Side-chain replacements in a minibinder against a bacterial FMN reductase-like protein

The target was a bacterial NADPH-dependent FMN reductase-like domain-containing protein, and the sequence studied may represent one domain of it. The site spanned helices, strands and loops, with many charged side chains interspersed among nonpolar patches.

Target sequence: MKLKALFLNCTLKKSPETSNTEAFIKHAEKFFKELDVATESVRVVDYDVKFGVTSNEENGDEWPLILEKVKQCDILIYATPIWRGDRGSVAKMVAERFDGVMSEDTTENGQLLTYNKVGGVMVDGNEDGAKKAISSICFDLSEHGFTVPVNAMTYYVGKAGPGPSYIKAGGDKHEFTNNMMLLMVHNLVHVAKVLKENPYPTNVKALKERAGKMSK

Starting minibinder, 93 residues: SDEEDRKGLQLLLDEAKRKLARLEAASAAGQDSEDELYYNEDFVDSALSSIDHFIDQIEEEGNPAFDGILAKLKALRAKVQVFADALAVKLAQ

Backbone model:
Amino acid sequence: MKLKALFLNCTLKKSPETSNTEAFIKHAEKFFKELDVATESVRVVDYDVKFGVTSNEENGDEWPLILEKVKQCDILIYATPIWRGDRGSVAKMVAERFDGVMSEDTTENGQLLTYNKVGGVMVDGNEDGAKKAISSICFDLSEHGFTVPVNAMTYYVGKAGPGPSYIKAGGDKHEFTNNMMLLMVHNLVHVAKVLKENPYPTNVKALKERAGKMSK
Amino acid sequence: SDEEDRKGLQLLLDEAKRKLARLEAASAAGQDSEDELYYNEDFVDSALSSIDHFIDQIEEEGNPAFDGILAKLKALRAKVQVFADALAVKLAQ
């Protein structure tokens, strides 16, 4: 069965404005396509995503459209620019909206809808902050039920101090970033195939019940 | 469940139809700036990739409960392809 990767582009820039993060995504999409993986990219700010912590905040909220794309994918990648030494604000908002999955079950064992999906991280900027952004997003992915494999991230920051962004810097030729990206793509695809064939057997309901009894 | 999966696909299909209709209207109105042509190209590439993925998935599984949505996906694919062909002519100029 063919896998699908979904990129959430957390740029602040609405389409059709140029996004360095989009160019970064398009480079990774080439490598997924080489492995026969379907790809889709979503600019989150092109959707009217309401602030909130549920899967549907109503009143014209378009997060349910993005969440449906997440349900249909095997690999989810947060892609964010660096702002203030961390992930962009849109990436944080996405993490807040993913809290809605914490109350949704997709198996009789109580597993989250994300339980057999794989998560990855792409961060681009012209200064430091990539590792802090990656750490925050990896925690969010894991807490929201994604498996985060070894080498599940890539980033571009260039040299220390302010410099040109991904497009102007020729980030597509940056050896370190490309090495991390190739490792990321191959490992995300590998683990996604493993989980598709051998899903987690974990009985979340039974273990929660046991933990509850231990507290009494 | 099959019903939840069909509803989800219908939601995505309706979104893609709305996006295509908006792009078709803009193109008919002569809105063909470089940024708009680039955006249209991205839409076409993404839409065809996603539609073909779902068609392949449904056909591989062979579940008759999805015959209706499969026909709708194929119809949308044809419309996207027509738009893509027209876009390719504009990009070649």
């Amino acid at each position: 069965m063919k896998l699908k990767a979904l990129f959430l582009n957390c740029t602040l820039k609405k389409s059709p404005e140029t996004s360095n993060t989009e160019a970064f995504i398009k480079h990774a999409e080439k490598f997924f396509k080489e492995l026969d993986v379907a790809t889709e990219s979503v600019r989150v700010v092109d959707y009217d995503v309401k602030f909130g912590v549920t899967s549907n905040e109503e009143n014209g909220d378009e997060w349910p459209l993005i969440l449906e794309k997440v349900k249909q994918c095997d690999i989810l990648i947060y892609a964010t620019p660096i702002w203030r030494g961390d992930r962009g604000s849109v990436a944080k908002m996405v993490a807040e909206r993913f809290d809605g999955v914490m109350s949704e079950d997709t198996t009789e064992n109580g597993q989250l809808l994300t339980y057999n999906k794989v998560g990855g991280v792409m961060v681009d900027g012209n200064e430091d902050g990539a590792k802090k952004a990656i750490s925050s997003i990896c925690f969010d992915l894991s807490e929201h039920g994604f498996t985060v494999p070894v080498n599940a991230m890539t980033y571009y920051v260039g040299k220390a101090g302010p410099g040109p962004s991904y497009i102007k810097a020729g980030g597509d030729k940056h050896e370190f970033t490309n090495n991390m990206m190739l490792l990321m793509v191959h490992n995300l695809v590998h683990v996604a195939k493993v989980l598709k064939e051998n899903p987690y057997p974990t009985n979340v309901k039974a273990l929660k019940e046991r933990a509850g009894k231990m507290s009494k | 469940s099959d019903e939840e999966d069909r509803k989800g696909l219908q939601l995505l299909l309706d979104e893609a139809k709305r996006k295509l209709a908006r792009l078709e209207a803009a193109s008919a109105a002569g809105q063909d700036s470089e940024d708009e042509l680039y955006y249209n190209e991205d839409f076409v590439d993404s839409a065809l990739s996603s539609i073909d993925h779902f068609i392949d998935q449904i056909e591989e599984e062979g579940n008759p409960a999805f015959d209706g949505i499969l026909a709708k996906l194929k119809a949308l694919r044809a419309k996207v392809q027509v738009f893509a062909d027209a876009l390719a002519v504009k990009l070649a100029q």

Binder helix 1 lay against target Y47, L65, E68 and K69, while helix 2 ran from target P16, past K26, to the strands bearing K4 and E40. Binding was never measured, and all structures and outcomes described here were computed predictions. Each variant was built from, and compared with, the current lead, meaning the best design up to that point.

1. For the binder carrying E to M at position 36, predicted association with the target was favored over the starting design. E36 had made no consistent contact, whereas methionine rested against target P16, plausibly giving that ring a nonpolar partner. The variant became the current lead.

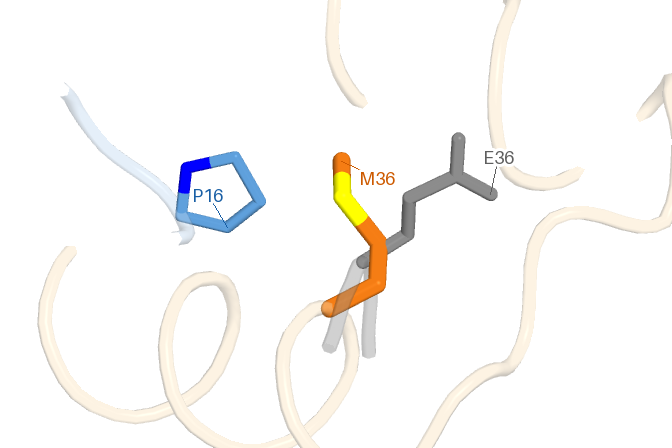
E to M at position 36 beside target P16, with the old side chain gray, the new one orange and target residues blue. Here and below, any dashes link polar atoms that lie close in one sampled model; a bond that most other predictions lack is treated as absent in the text.

2. S to V at position 50 appeared strongly detrimental to predicted binding. Serine had hydrogen-bonded to target K4 and E40. Valine touched both but lacked a hydroxyl, probably leaving their charged groups less well satisfied. Serine was retained.

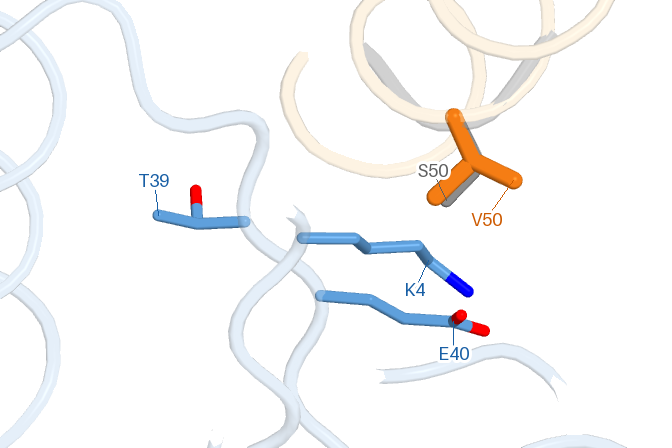
S to V at position 50, with target K4, T39 and E40.

3. With D to P at position 42, the binder was expected to bind much less tightly. Proline kept contact with target K26 but gave up aspartate's salt bridge to it. Lacking a backbone amide hydrogen, it may also have destabilized helix 2.

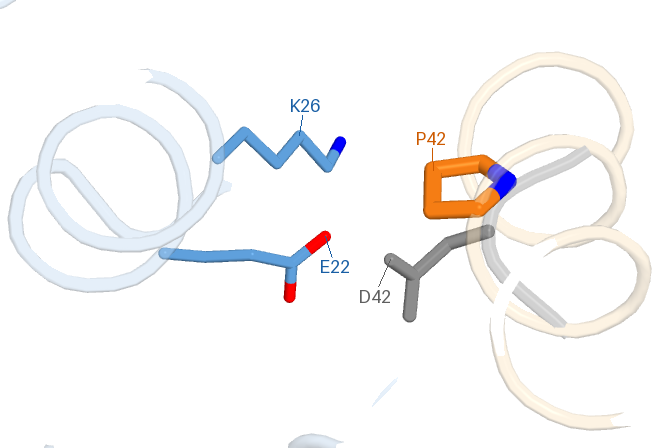
D to P at position 42, with target E22 and K26.

4. For the binder carrying D to Y at position 42 and S to Y at position 49, modelled association was strongly disfavored relative to the current lead. Y42 exchanged the salt bridge with target K26 for hydrogen bonds to E29 and S41. Y49 lay against target K33 and A38, without serine's hydrogen bond to the T39 backbone. This variant alone could not apportion the loss.

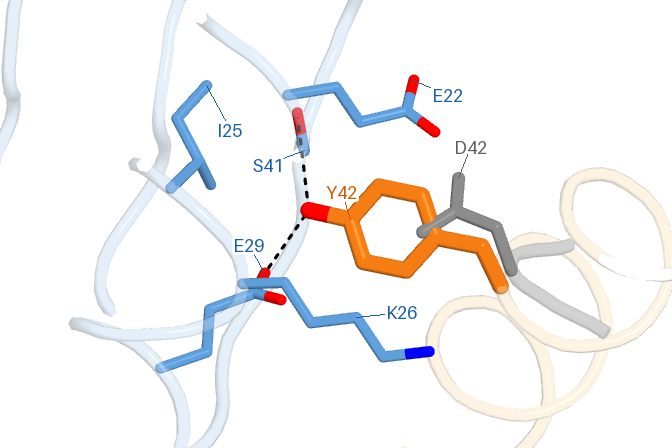
D to Y at position 42, with target E22, I25, K26, E29 and S41.

5. S to A at position 46 appeared highly detrimental to computed binding. Serine had only grazed target T39, E40 and S41, and alanine made no lasting contact. Binder K19, D35 and M36 also lost their respective interactions with target Y47, T18 and P16, suggesting that this small polar residue helped seat the binder.

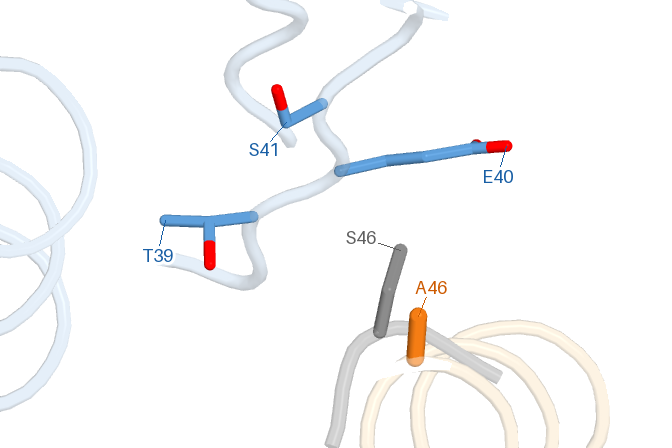
S to A at position 46, with target T39, E40 and S41.

6. With D to Y at position 42 alone, the binder was expected to bind less tightly. Tyrosine again hydrogen-bonded to target E29 and S41, but target K26 lost both the salt bridge and its contact with binder Y38, perhaps through crowding. The milder penalty than in variant 4 implied that the replacement at position 49 had added harm there.

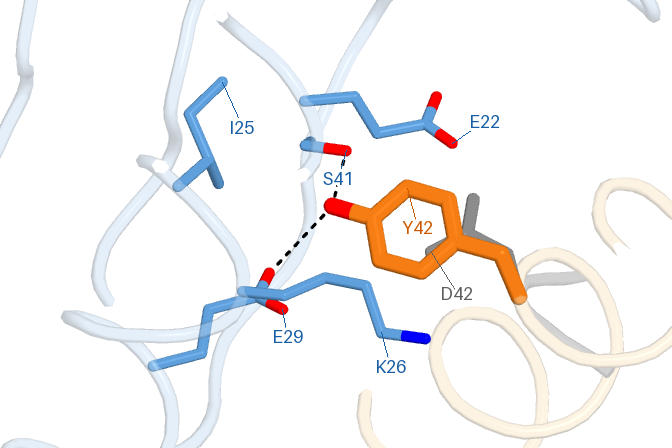
D to Y at position 42 alone, with target E22, I25, K26, E29 and S41.

7. For the binder carrying Y to E at position 38, predicted association was disfavored relative to the current lead. The ring had lain across target E22 and K26. Glutamate formed a salt bridge with K26 instead, which apparently did not repay the lost aromatic packing.

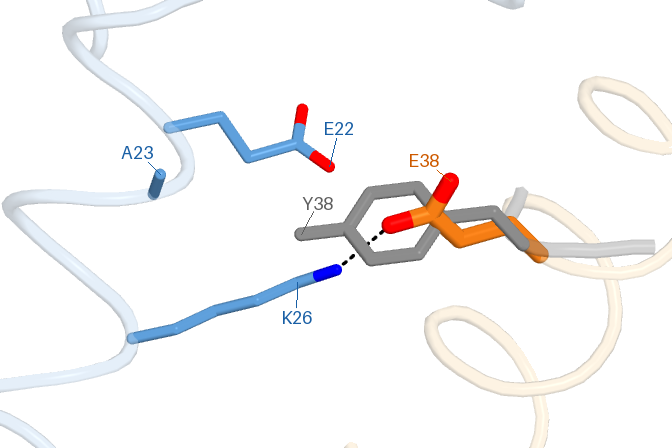
Y to E at position 38, with target E22, A23 and K26.

8. G to Y at position 8, together with D to I at position 35, appeared severely detrimental to modelled binding. G8 had just reached target E68, while D35 had contacted P16 and hydrogen-bonded to T18. The variant could not be placed reliably on the target, so its contacts offered no explanation and neither replacement could be singled out.

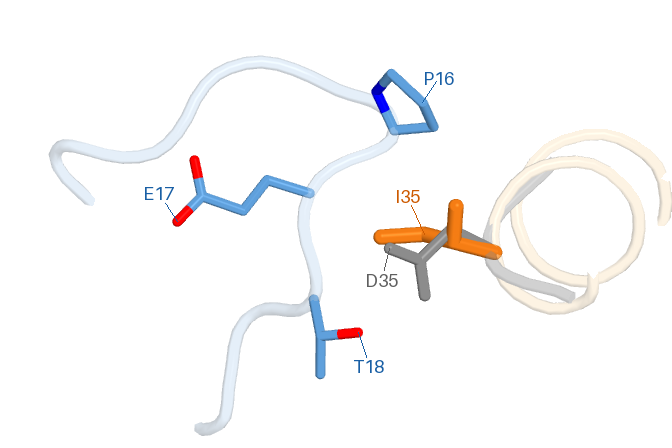
D to I at position 35, superimposed on the earlier design's pose, with target P16, E17 and T18.

9. With H to F at position 53, the binder was expected to bind more tightly. Phenylalanine preserved histidine's contacts with target K4 and A38 and extended them to K2 and L3. The larger, less polar ring probably suited the aliphatic parts of these residues. This variant became the current lead.

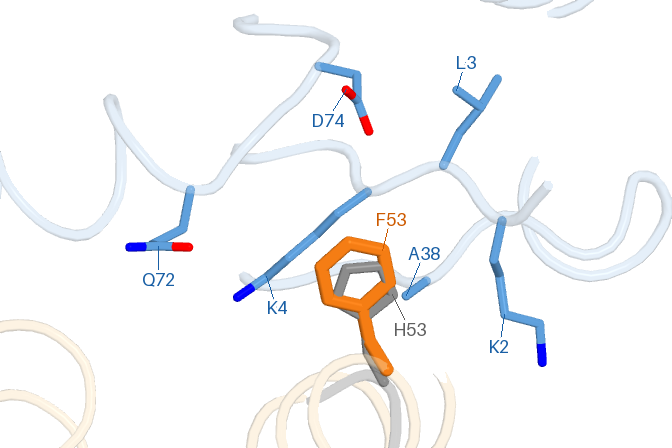
H to F at position 53, with target K2, L3, K4, A38, Q72 and D74.

10. For the binder carrying L to G at position 11, computed association was heavily disfavored relative to the current lead. Leucine had fitted against target L65 and E68, and glycine maintained neither contact. Its flexibility may also have weakened helix 1.

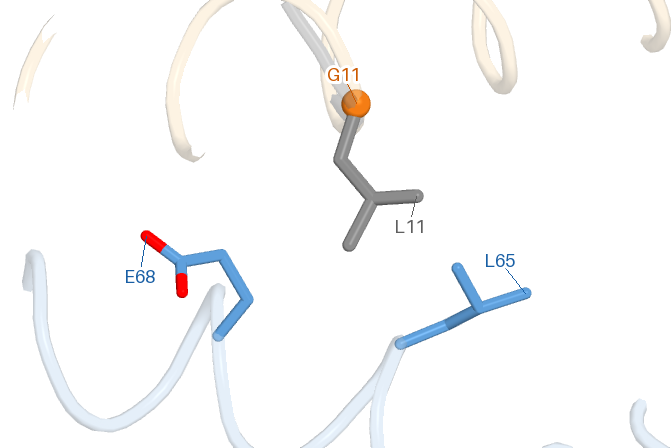
L to G at position 11, with target L65 and E68.

11. S to N at position 46 appeared beneficial to predicted binding. In the current lead, serine contacted target E40 and hydrogen-bonded to the S41 backbone. Asparagine did the same and also bonded to the S41 side chain, presumably through its longer reach. Binder L12 gained contact with target K69, and the replacement was carried forward.

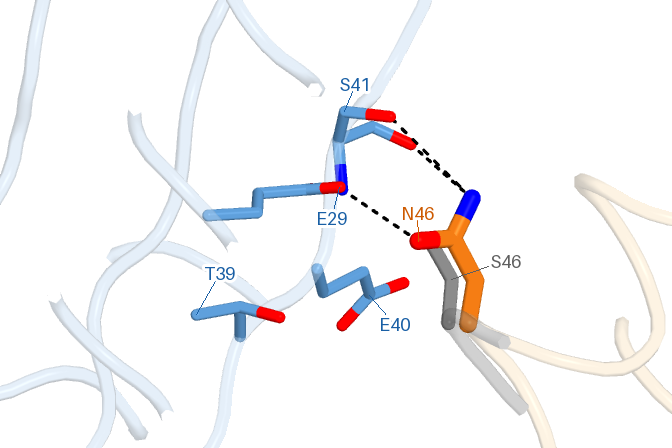
S to N at position 46, with target E29, T39, E40 and S41.

12. With N to T at position 46, the binder was expected to bind far less tightly. Threonine still touched target E40 but no longer hydrogen-bonded to S41. Binder D45, S49 and F53 lost their respective interactions with target K26, T39 and L3, suggesting that the branched side chain shifted helix 2.

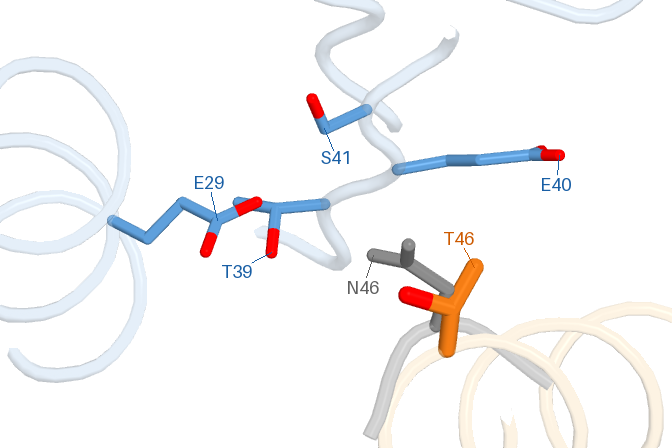
N to T at position 46, with target E29, T39, E40 and S41.

13. For the binder carrying E to F at position 15, predicted association was strongly disfavored relative to the current lead. Phenylalanine maintained this helix 1 position's packing against target Y47 and L65, but lost the hydrogen bond to Y47 and the salt bridge with K69. Packing alone seemed insufficient here.

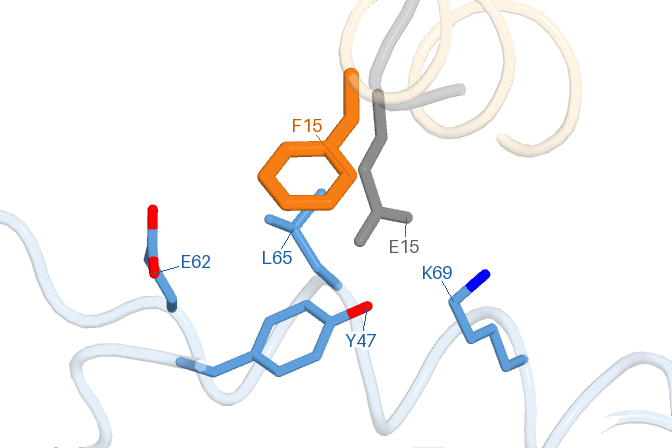
E to F at position 15, with target Y47, E62, L65 and K69.

14. R to K at position 22, combined with D to T at position 42, appeared beneficial to modelled binding. Neither residue at binder position 22 engaged the target consistently. T42 hydrogen-bonded to target E22 and K26, sacrificing a salt bridge but removing a negative charge near E22. That relief was a plausible explanation, although the replacements were not tested separately. Both were carried forward.

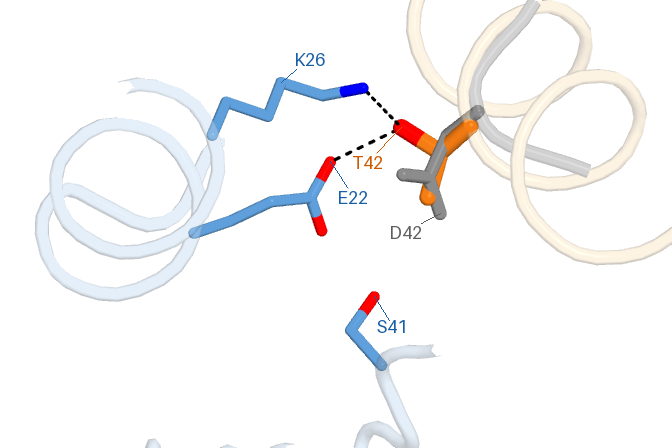
D to T at position 42, with target E22, K26 and S41.

15. With F to Y at position 53, the binder was expected to bind about as tightly. The ring still covered target K2, K4 and A38, though no longer L3, and the added hydroxyl brought no evident advantage. Phenylalanine was retained.

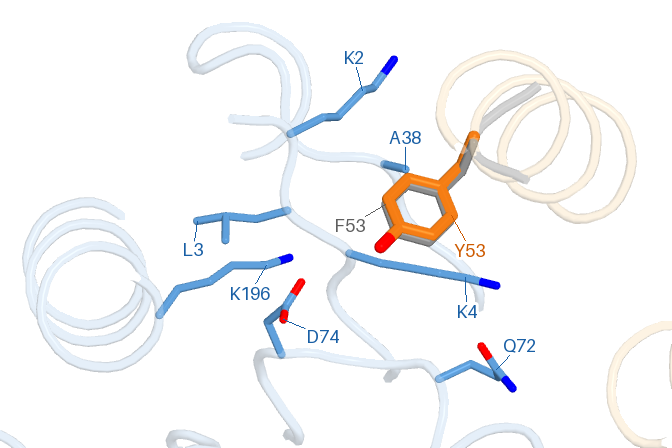
F to Y at position 53, with target K2, L3, K4, A38, Q72, D74 and K196.

16. For the binder carrying E to R at position 15, computed association was greatly disfavored relative to the current lead. Arginine stayed against target Y47 and hydrogen-bonded to the D46 backbone, but glutamate's bonds to Y47 and K69 disappeared. Binder L11 and K19 also lost contacts, so a positive charge near target K69 may have displaced helix 1.

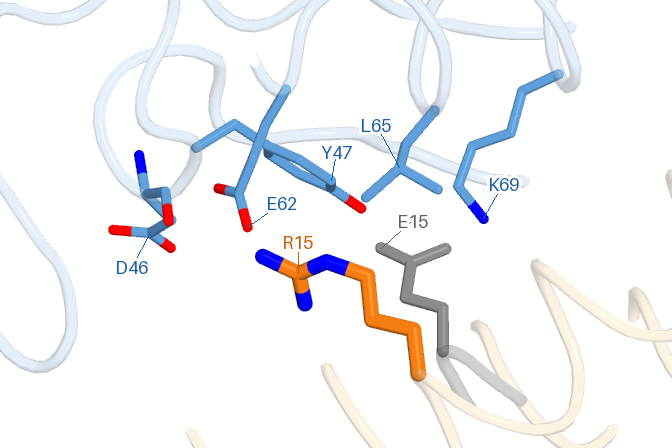
E to R at position 15, with target D46, Y47, E62, L65 and K69.

17. F to L at position 54 appeared largely inconsequential for predicted binding. Either side chain rested against target Q72, suggesting that aromaticity was unnecessary, although binder L11 lost contact with target E68. The current lead was unchanged.

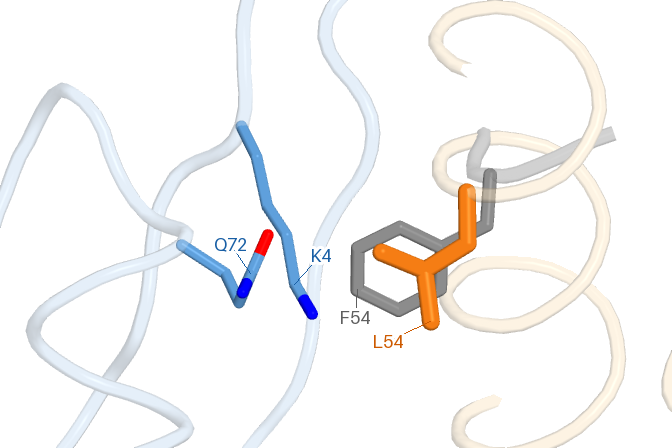
F to L at position 54, with target K4 and Q72.

The best design overall was variant 14, which differed from the start by carrying K22, M36, T42, N46 and F53. Its interface was modelled with confidence, and its predicted binding was far better than that of the starting design.

Final sequence: SDEEDRKGLQLLLDEAKRKLAKLEAASAAGQDSEDMLYYNETFVDNALSSIDFFIDQIEEEGNPAFDGILAKLKALRAKVQVFADALAVKLAQ

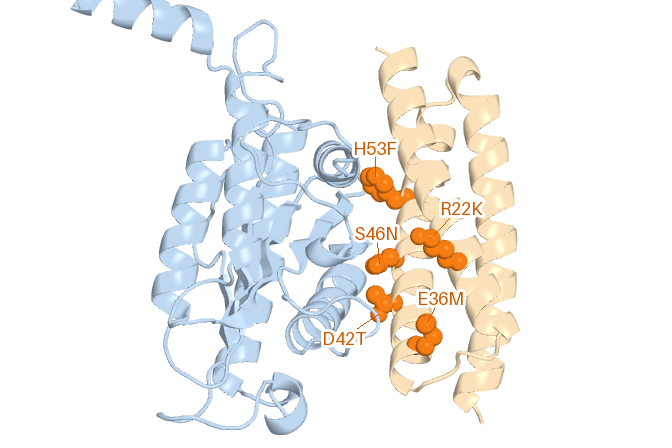
The final complex, with the target pale blue, the binder pale orange and side chains differing from the start as orange spheres.

Against this target, the predictions favored a binder helix 2 with a polar center flanked by packing residues. In the center, T42 bridged target E22 and K26, N46 bonded to S41, and serines 49 and 50 engaged the T39 backbone and the K4 and E40 pair, respectively. On the flanks, the preferred residues were methionine at 36 against target P16, tyrosine at 38 across E22 and K26, phenylalanine or tyrosine at 53 over the strands, and phenylalanine or leucine at 54 beside Q72. On helix 1, they were leucine at 11 against target L65 and glutamate at 15 toward Y47 and K69. The predictions argued against proline or tyrosine at 42, alanine or threonine at 46, valine at 50 and, less directly, bulk at 49. They also disfavored removing the side chain at 11, exchanging the ring at 38 for an acid, and making position 15 nonpolar or positive.